# Designing a nanobody against a receptor protein-tyrosine kinase

The target is a receptor protein-tyrosine kinase from jawed vertebrates, possibly a single domain of it.

Target sequence: LPTSVGGACVLPCLPAFINDPIFQLQGGKIPIRWTAPEAIAYRKFTSASDVWSYGVVMWEVMSYGERPYWDMSNQDVIKAIDEGYRLPPPMDCPVALHQLMLDCWQRERADRPKFGQIVNMLDKLIRNPNTLKRTGGETAV

Starting nanobody, numbered sequentially: QLQLVESGGGLVQAGGSMRLSCAASRNIEVALVGWHRQAPGKQRELVAKILLRLTEYADSVKGRFTISRDNTKNTVYLQMNSLKVEDTAVYYCAAFSFDTNREYWGQGTQVTVSS

Folding the sequences together gives this model.
Amino acid sequence: LPTSVGGACVLPCLPAFINDPIFQLQGGKIPIRWTAPEAIAYRKFTSASDVWSYGVVMWEVMSYGERPYWDMSNQDVIKAIDEGYRLPPPMDCPVALHQLMLDCWQRERADRPKFGQIVNMLDKLIRNPNTLKRTGGETAV
Amino acid sequence: QLQLVESGGGLVQAGGSMRLSCAASRNIEVALVGWHRQAPGKQRELVAKILLRLTEYADSVKGRFTISRDNTKNTVYLQMNSLKVEDTAVYYCAAFSFDTNREYWGQGTQVTVSS
Repeated sequence: LPTSVGGACVLPCLPAFINDPIFQLQGGKIPIRWTAPEAIAYRKFTSASDVWSYGVVMWEVMSYGERPYWDMSNQDVIKAIDEGYRLPPPMDCPVALHQLMLDCWQRERADRPKFGQIVNMLDKLIRNPNTLKRTGGETAV
Repeated sequence: QLQLVESGGGLVQAGGSMRLSCAASRNIEVALVGWHRQAPGKQRELVAKILLRLTEYADSVKGRFTISRDNTKNTVYLQMNSLKVEDTAVYYCAAFSFDTNREYWGQGTQVTVSS
């Protein structure tokens, strides 16, 4: 109210989300580029949200440390993911490995693979040199 | 920079409805926007929040309140139905920007529900 000169302004400045897990998990930040959409929006940090993050880490490794989404702002990343955008295959990344990343980034968390499934899929990729071919490794020919 | 202005508050009888508006000076499509309320002598509590298409409500208002956003007007609404005396409070609009990592608050609007 205008009747509370400076004092009223102080009260409305209290943090809106002081008890919000987004604030508490990172000292005021979430690593947005690595975080599943439902964890950002609803604080649903589960094994399925960890699978999403693992997918982004796989992308980083195969990209030799490129920053996920490059210079896009955090808000642009959140919106792009919501609209269906997904990171493209890194240079020379096997098609099957990028497909595994895309599976980790399913919008529906129930559709994402479990970590056990990821291990099995990676093991199969390592054992079969033909699926690792960069020039002819596409499985969905 | 981001300014939030609440409107729509006032006096309403129990069982009635009211819609609060929170007009933002900038695009808030990808901001975490929420309505908070503080009754006399009580702690401030989150009532509802919205990010893109995703919404969440306090248990005490589920089924009665609806948060929504109109991006063409940079405005977030709180539709309050089946109002109870216990809903009497100052209602604050707040937004968190993922780009600046800052919270922005409105000045608050009084809602008084009479029996």

Every structure and binding effect described here is computed, not measured.

## The CDR1 and CDR3 loops

The starting nanobody is our first reference. Its Leu32 rests against target Phe17, and its Asn101 against target Lys29. Suppose I claim that the L32R, N101L mutant is the better predicted binder. Do you agree?

Result: Disagree; it is predicted to bind worse. No reliable pose emerges. A charged arginine may be a poor substitute for leucine beside phenylalanine, but either mutation could be responsible.

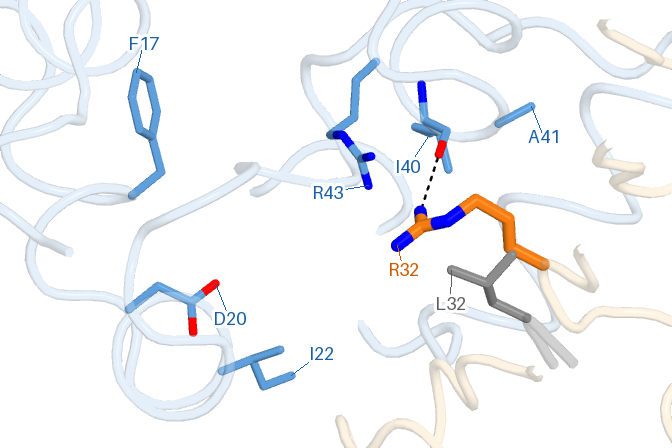
L32R with target Phe17, Asp20 and Arg43, showing the old side chain in gray, the new in orange and target residues in blue. Each close-up shows one of several predicted models, with close polar atoms joined by dashes; only those that persist from model to model count as bonds in the text.

Binder Phe98 nestles against target Ile32, Ile40 and Ile78, while its backbone hydrogen-bonds to Asn74 and Gln75. With F98L, is the modelled complex more or less stable?

Result: Far less stable, and the model cannot place the binder with confidence. Leucine is still hydrophobic, so these isoleucines probably need the ring's size and shape.

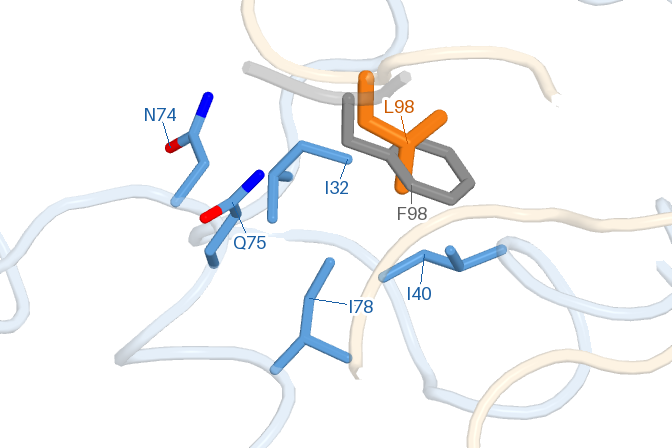
F98L with target Ile32, Ile40 and Ile78.

## CDR2 beside target Ala41 and Tyr42

Binder Thr55 makes a backbone hydrogen bond to target Tyr42, and binder Thr100 has no lasting contact. Can you tell me whether T55I with T100E improves predicted affinity?

Result: Yes, greatly, and this mutant becomes the reference. Ile55 only grazes Tyr42, and Glu100 finds no steady partner. The pose shifts, bringing binder Leu51 against target Ile78 and separating binder Lys49 from the like-charged target Arg43. Binder Asp99 trades a side-chain hydrogen bond to target Gln75 for a backbone one, and binder Glu103 stops packing against target Phe17. The new fit may explain the gain, though neither mutation can be credited alone.

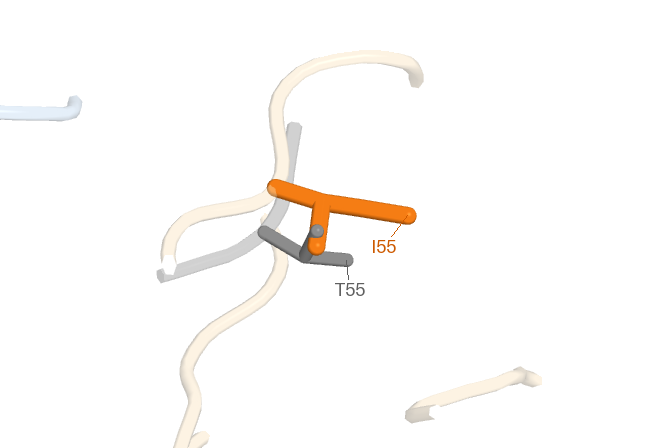
T55I, with no target residue near enough to draw.

Binder Leu51 now touches target Ala41 and Ile78, while Ile55 brushes target Tyr42. Would L51I with I55F make the modelled complex more or less stable?

Result: Much less stable. Ile51 keeps Ala41 but loses Ile78, and the Phe55 backbone bonds to Tyr42. The shifted pose adds packing at target Pro15 and Phe17 but breaks binder Lys49's hydrogen bond to the Ala41 backbone. The losses plausibly outweigh the gains.

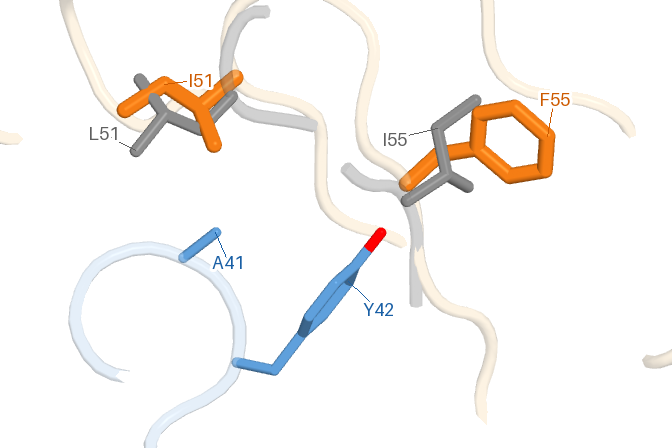
L51I and I55F with target Ala41 and Tyr42, the old binder overlaid on the new pose.

## The target helix bearing Gln75 and Lys79

In CDR1, Glu29 lies against target Lys79 and forms a salt bridge with it, while Val30 touches target Gln75, Ile78 and Lys79. I propose that E29Q with V30N improves predicted binding. Agree or disagree?

Result: Disagree; predicted binding is far worse, with no dependable pose. Removing a charge and making a hydrophobic contact polar could each contribute.

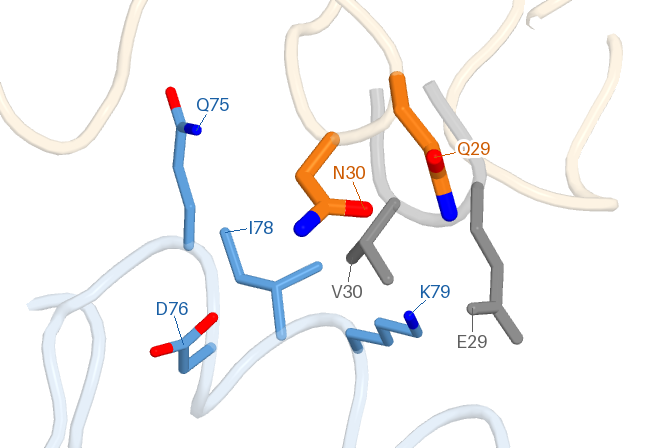
E29Q and V30N with target Gln75, Ile78 and Lys79.

E29D shortens the acid paired with target Lys79, and S97G removes a hydroxyl from a residue hydrogen-bonded to target Gln75. Together, do they raise or lower computed stability?

Result: They lower it sharply, leaving the pose uncertain. Aspartate may fall short of the lysine, and glycine may loosen CDR3.

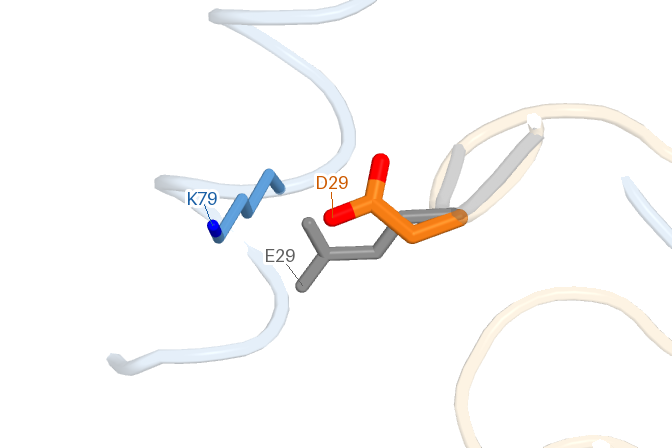
E29D with target Lys79, overlaid on the earlier pose.

V30A trims the valine that sits against target Gln75, Ile78 and Lys79. Would you expect affinity to improve?

Result: No, predicted affinity drops steeply. Ala30 reaches only Gln75, and the pose shifts, placing binder Glu29 near the like-charged target Glu83. Valine's two methyl groups probably help seat CDR1 on the helix.

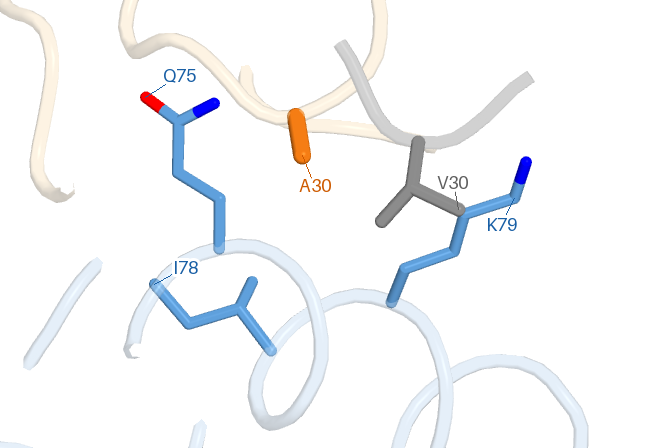
V30A with target Gln75, Ile78 and Lys79.

Binder Asp99 hydrogen-bonds to target Ser73 and the backbone of Asn74 and Gln75. It also leans on Gln75 and bonds to it through its own backbone. The claim is that D99T makes a better predicted binder. Do you accept it?

Result: You should not; it is predicted to bind far worse, without a trustworthy pose. The carboxylate likely caps the start of the target helix, where exposed backbone NH groups welcome a negative charge.

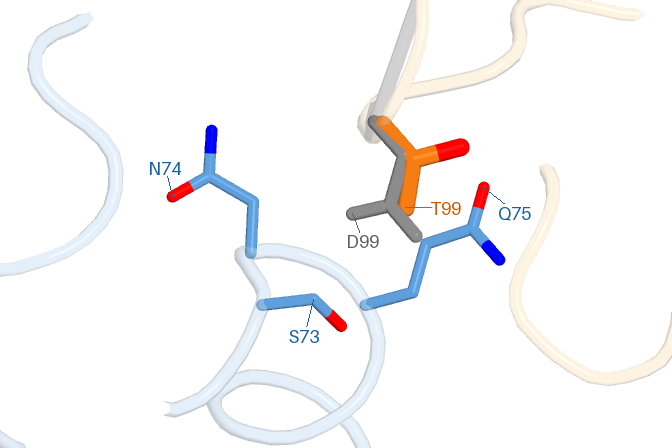
D99T with target Ser73, Asn74 and Gln75, overlaid on the earlier pose.

D99S offers those same target residues a small, unbranched side chain in place of aspartate. Is the modelled complex more or less stable?

Result: Far less stable, again with an unresolved pose. Threonine's branching is therefore unlikely to be the whole problem, since both mutants lack the carboxylate.

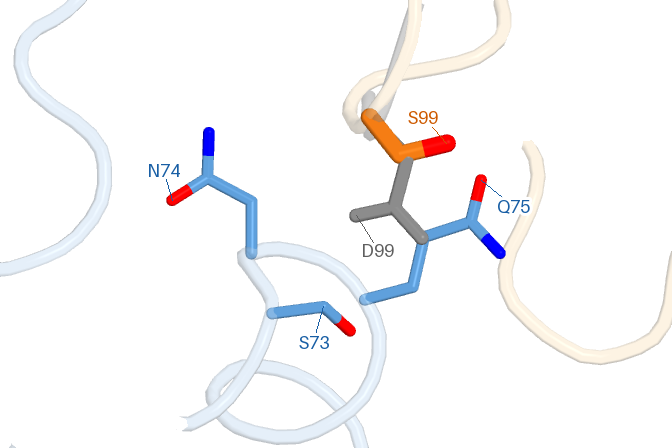
D99S with target Ser73, Asn74 and Gln75, overlaid on the earlier pose.

Return to binder Glu29 and its salt bridge with target Lys79. Does E29S alone improve predicted affinity?

Result: No, it falls a long way. Ser29 holds no steady contact, presumably lacking both the reach and the charge.

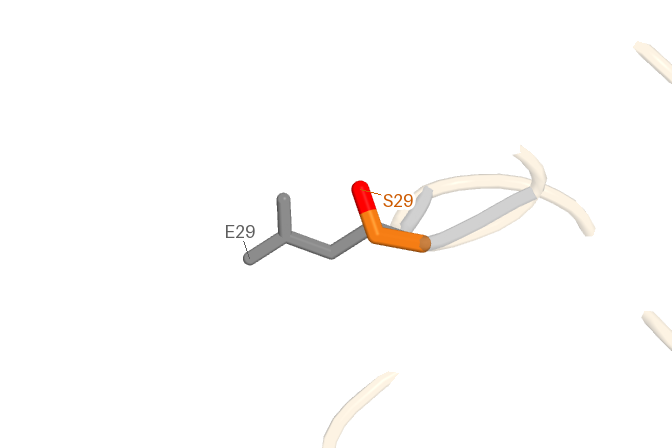
E29S, with the old binder overlaid on the new pose and no target residue near enough to draw.

V30K replaces the valine against target Gln75, Ile78 and Lys79, while D99Q replaces the aspartate bonded to target Ser73, Asn74 and Gln75. If I say the pair improves predicted binding, do you agree?

Result: Disagree; it is computed to be far worse, and no convincing pose appears. Binder Lys30 may repel Lys79, and neutral glutamine may cap the helix poorly.

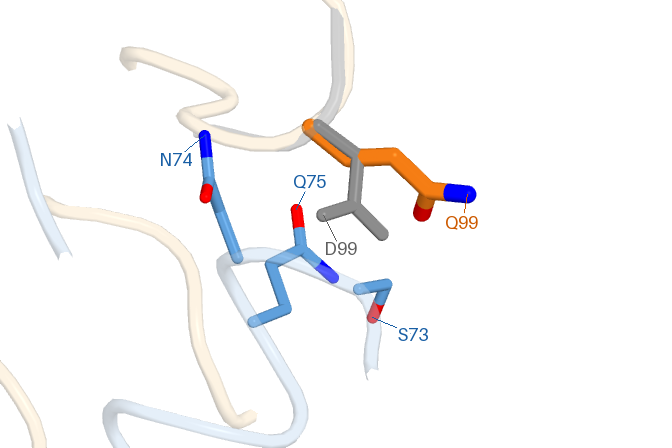
D99Q with target Ser73, Asn74 and Gln75, overlaid on the earlier pose.

E29Y exchanges the glutamate paired with target Lys79 for an aromatic ring. Does the modelled complex gain or lose stability?

Result: It loses a great deal. Rings can attract lysine's charge, but Tyr29 makes no persistent contact. Taken with E29S, this points to the salt bridge as what matters.

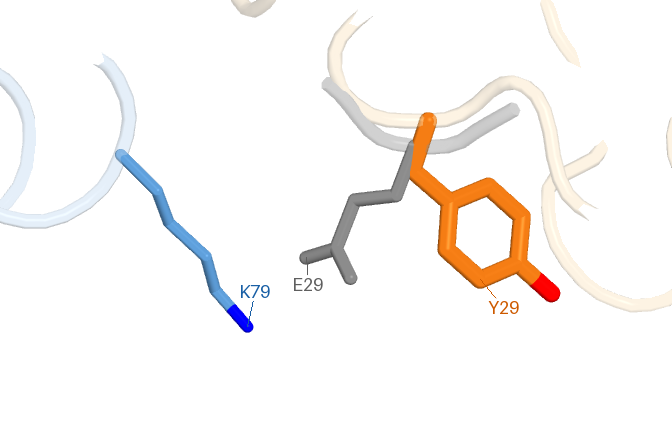
E29Y with target Lys79.

Now combine E29Y, opposite target Lys79, with F98Q, which replaces the ring among target Ile32, Ile40 and Ile78. Does predicted affinity rise?

Result: No, it drops heavily, and the pose is uncertain. E29Y is already costly alone, and polar glutamine probably suits the isoleucines poorly.

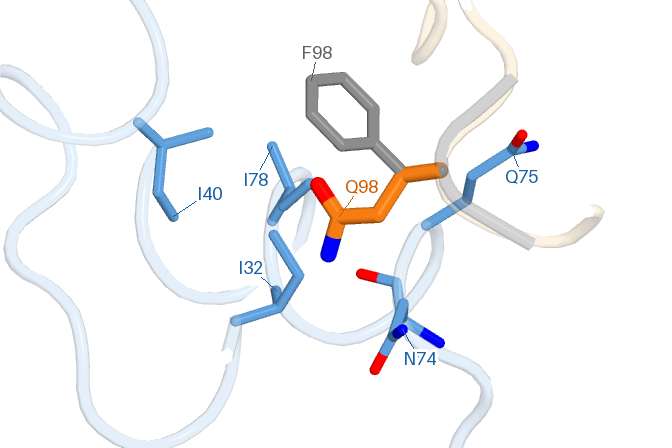
F98Q with target Ile32, Ile40 and Ile78, overlaid on the earlier pose.

Binder Ser97 hydrogen-bonds to target Gln75. I claim that S97D is a better predicted binder than the reference. Agree or disagree?

Result: Agree; it is predicted to bind better and becomes the reference, keeping T55I and T100E. Asp97 retains the bond to Gln75, although the binder's Asp99 backbone loses its own. A carboxylate may accept a stronger hydrogen bond than a hydroxyl, but the contacts alone do not explain the gain.

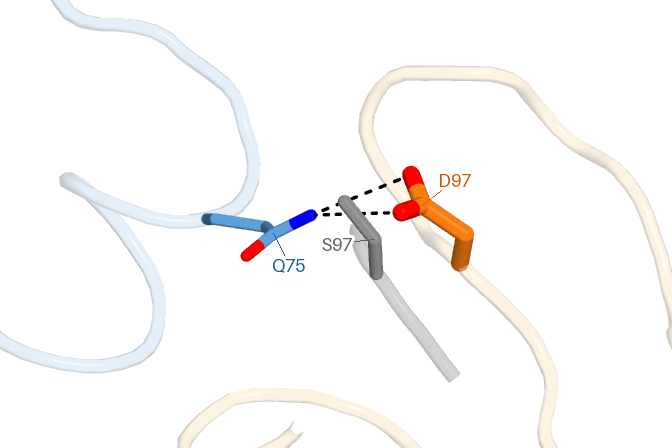
S97D with target Gln75.

## Across the binding loops

In this reference, binder Glu56 touches target Tyr42 and forms a salt bridge with target Lys44, while binder Phe96 skims target Arg43. Would E56I with F96W leave the modelled complex more or less stable?

Result: Less stable. Ile56 contacts target Ala41 and Tyr42, and Trp96 still hardly reaches Arg43. As the pose shifts, binder Leu54 leaves Tyr42. The new packing may not repay the lost salt bridge, though the two mutations cannot be separated.

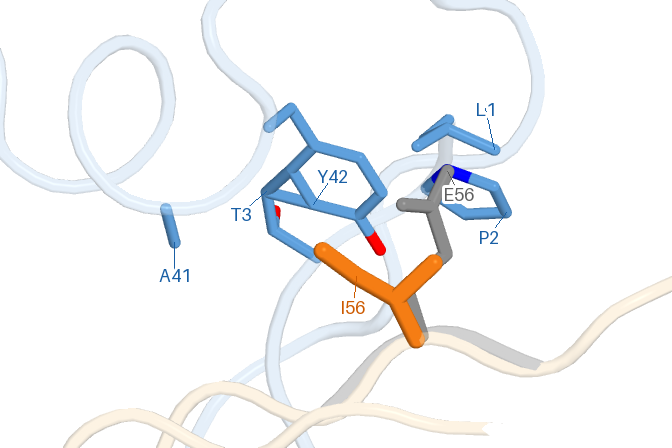
E56I with target Ala41 and Tyr42, the old binder overlaid on the new pose.

Binder Leu54 lies against target Pro37, Ala41 and Tyr42, and Asp99 still bonds to the target backbone at Asn74 and Gln75. Can you say whether L54M with D99R improves predicted affinity?

Result: No, it declines greatly, with no reliable pose. Arginine probably puts an unfavorable positive charge at the helix start, and methionine's own effect is unknown.

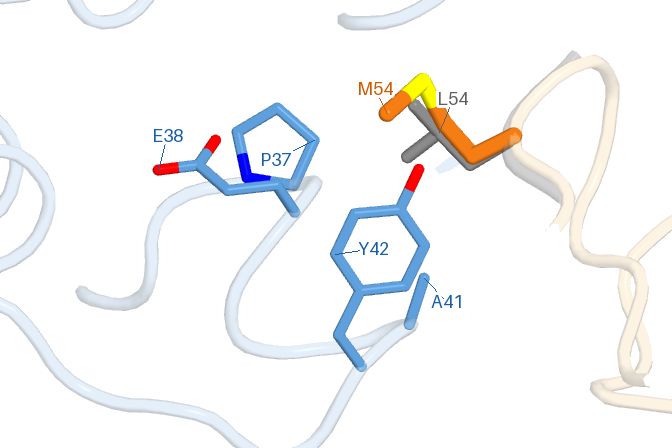
L54M with target Pro37, Ala41 and Tyr42, overlaid on the earlier pose.

E29D shortens the partner of target Lys79, and D99A removes the carboxylate bonded to the backbone of target Asn74 and Gln75. Suppose I call this mutant the better predicted binder. Do you agree?

Result: Disagree; it is expected to bind far worse. Asp29 has no steady contact, Ala99 merely rests against Gln75, and binder Phe98 loses its backbone bond to Asn74. Losing both polar attachments probably accounts for the drop.

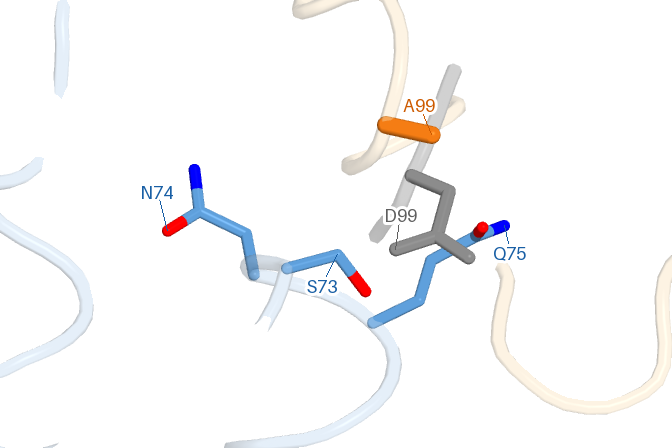
D99A with target Ser73, Asn74 and Gln75.

## The whole interface

The best design carries T55I, S97D and T100E. It is predicted to bind far better than the start, with a confidently modelled interface.

Final sequence: QLQLVESGGGLVQAGGSMRLSCAASRNIEVALVGWHRQAPGKQRELVAKILLRLIEYADSVKGRFTISRDNTKNTVYLQMNSLKVEDTAVYYCAAFDFDENREYWGQGTQVTVSS

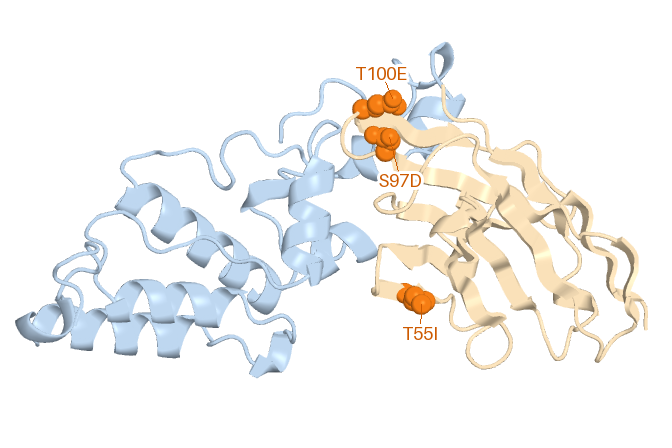
The final complex, with the target pale blue, the binder pale orange and the side chains of T55I, S97D and T100E as orange spheres.

So what does this target want? The predictions favor hydrophobic packing flanked by acids. Single mutations support the binder's aromatic Phe98 among the target isoleucines, Val30 against the helix, Glu29 opposite target Lys79, Asp99 at the helix start and Asp97 beside target Gln75.

Paired mutations give weaker support for keeping binder Leu51 against target Ile78 and Glu56 opposite target Lys44. Ile55 and Glu100 are favored together, their separate effects unknown. Binder Leu52 and Leu54 add packing and Arg53 pairs with target Asp82, but none is tested alone.

The predictions argue against shrinking the hydrophobic side chains at binder positions 30 and 98, and against giving up the acids at 29 and 99, even for neutral residues that can hydrogen-bond.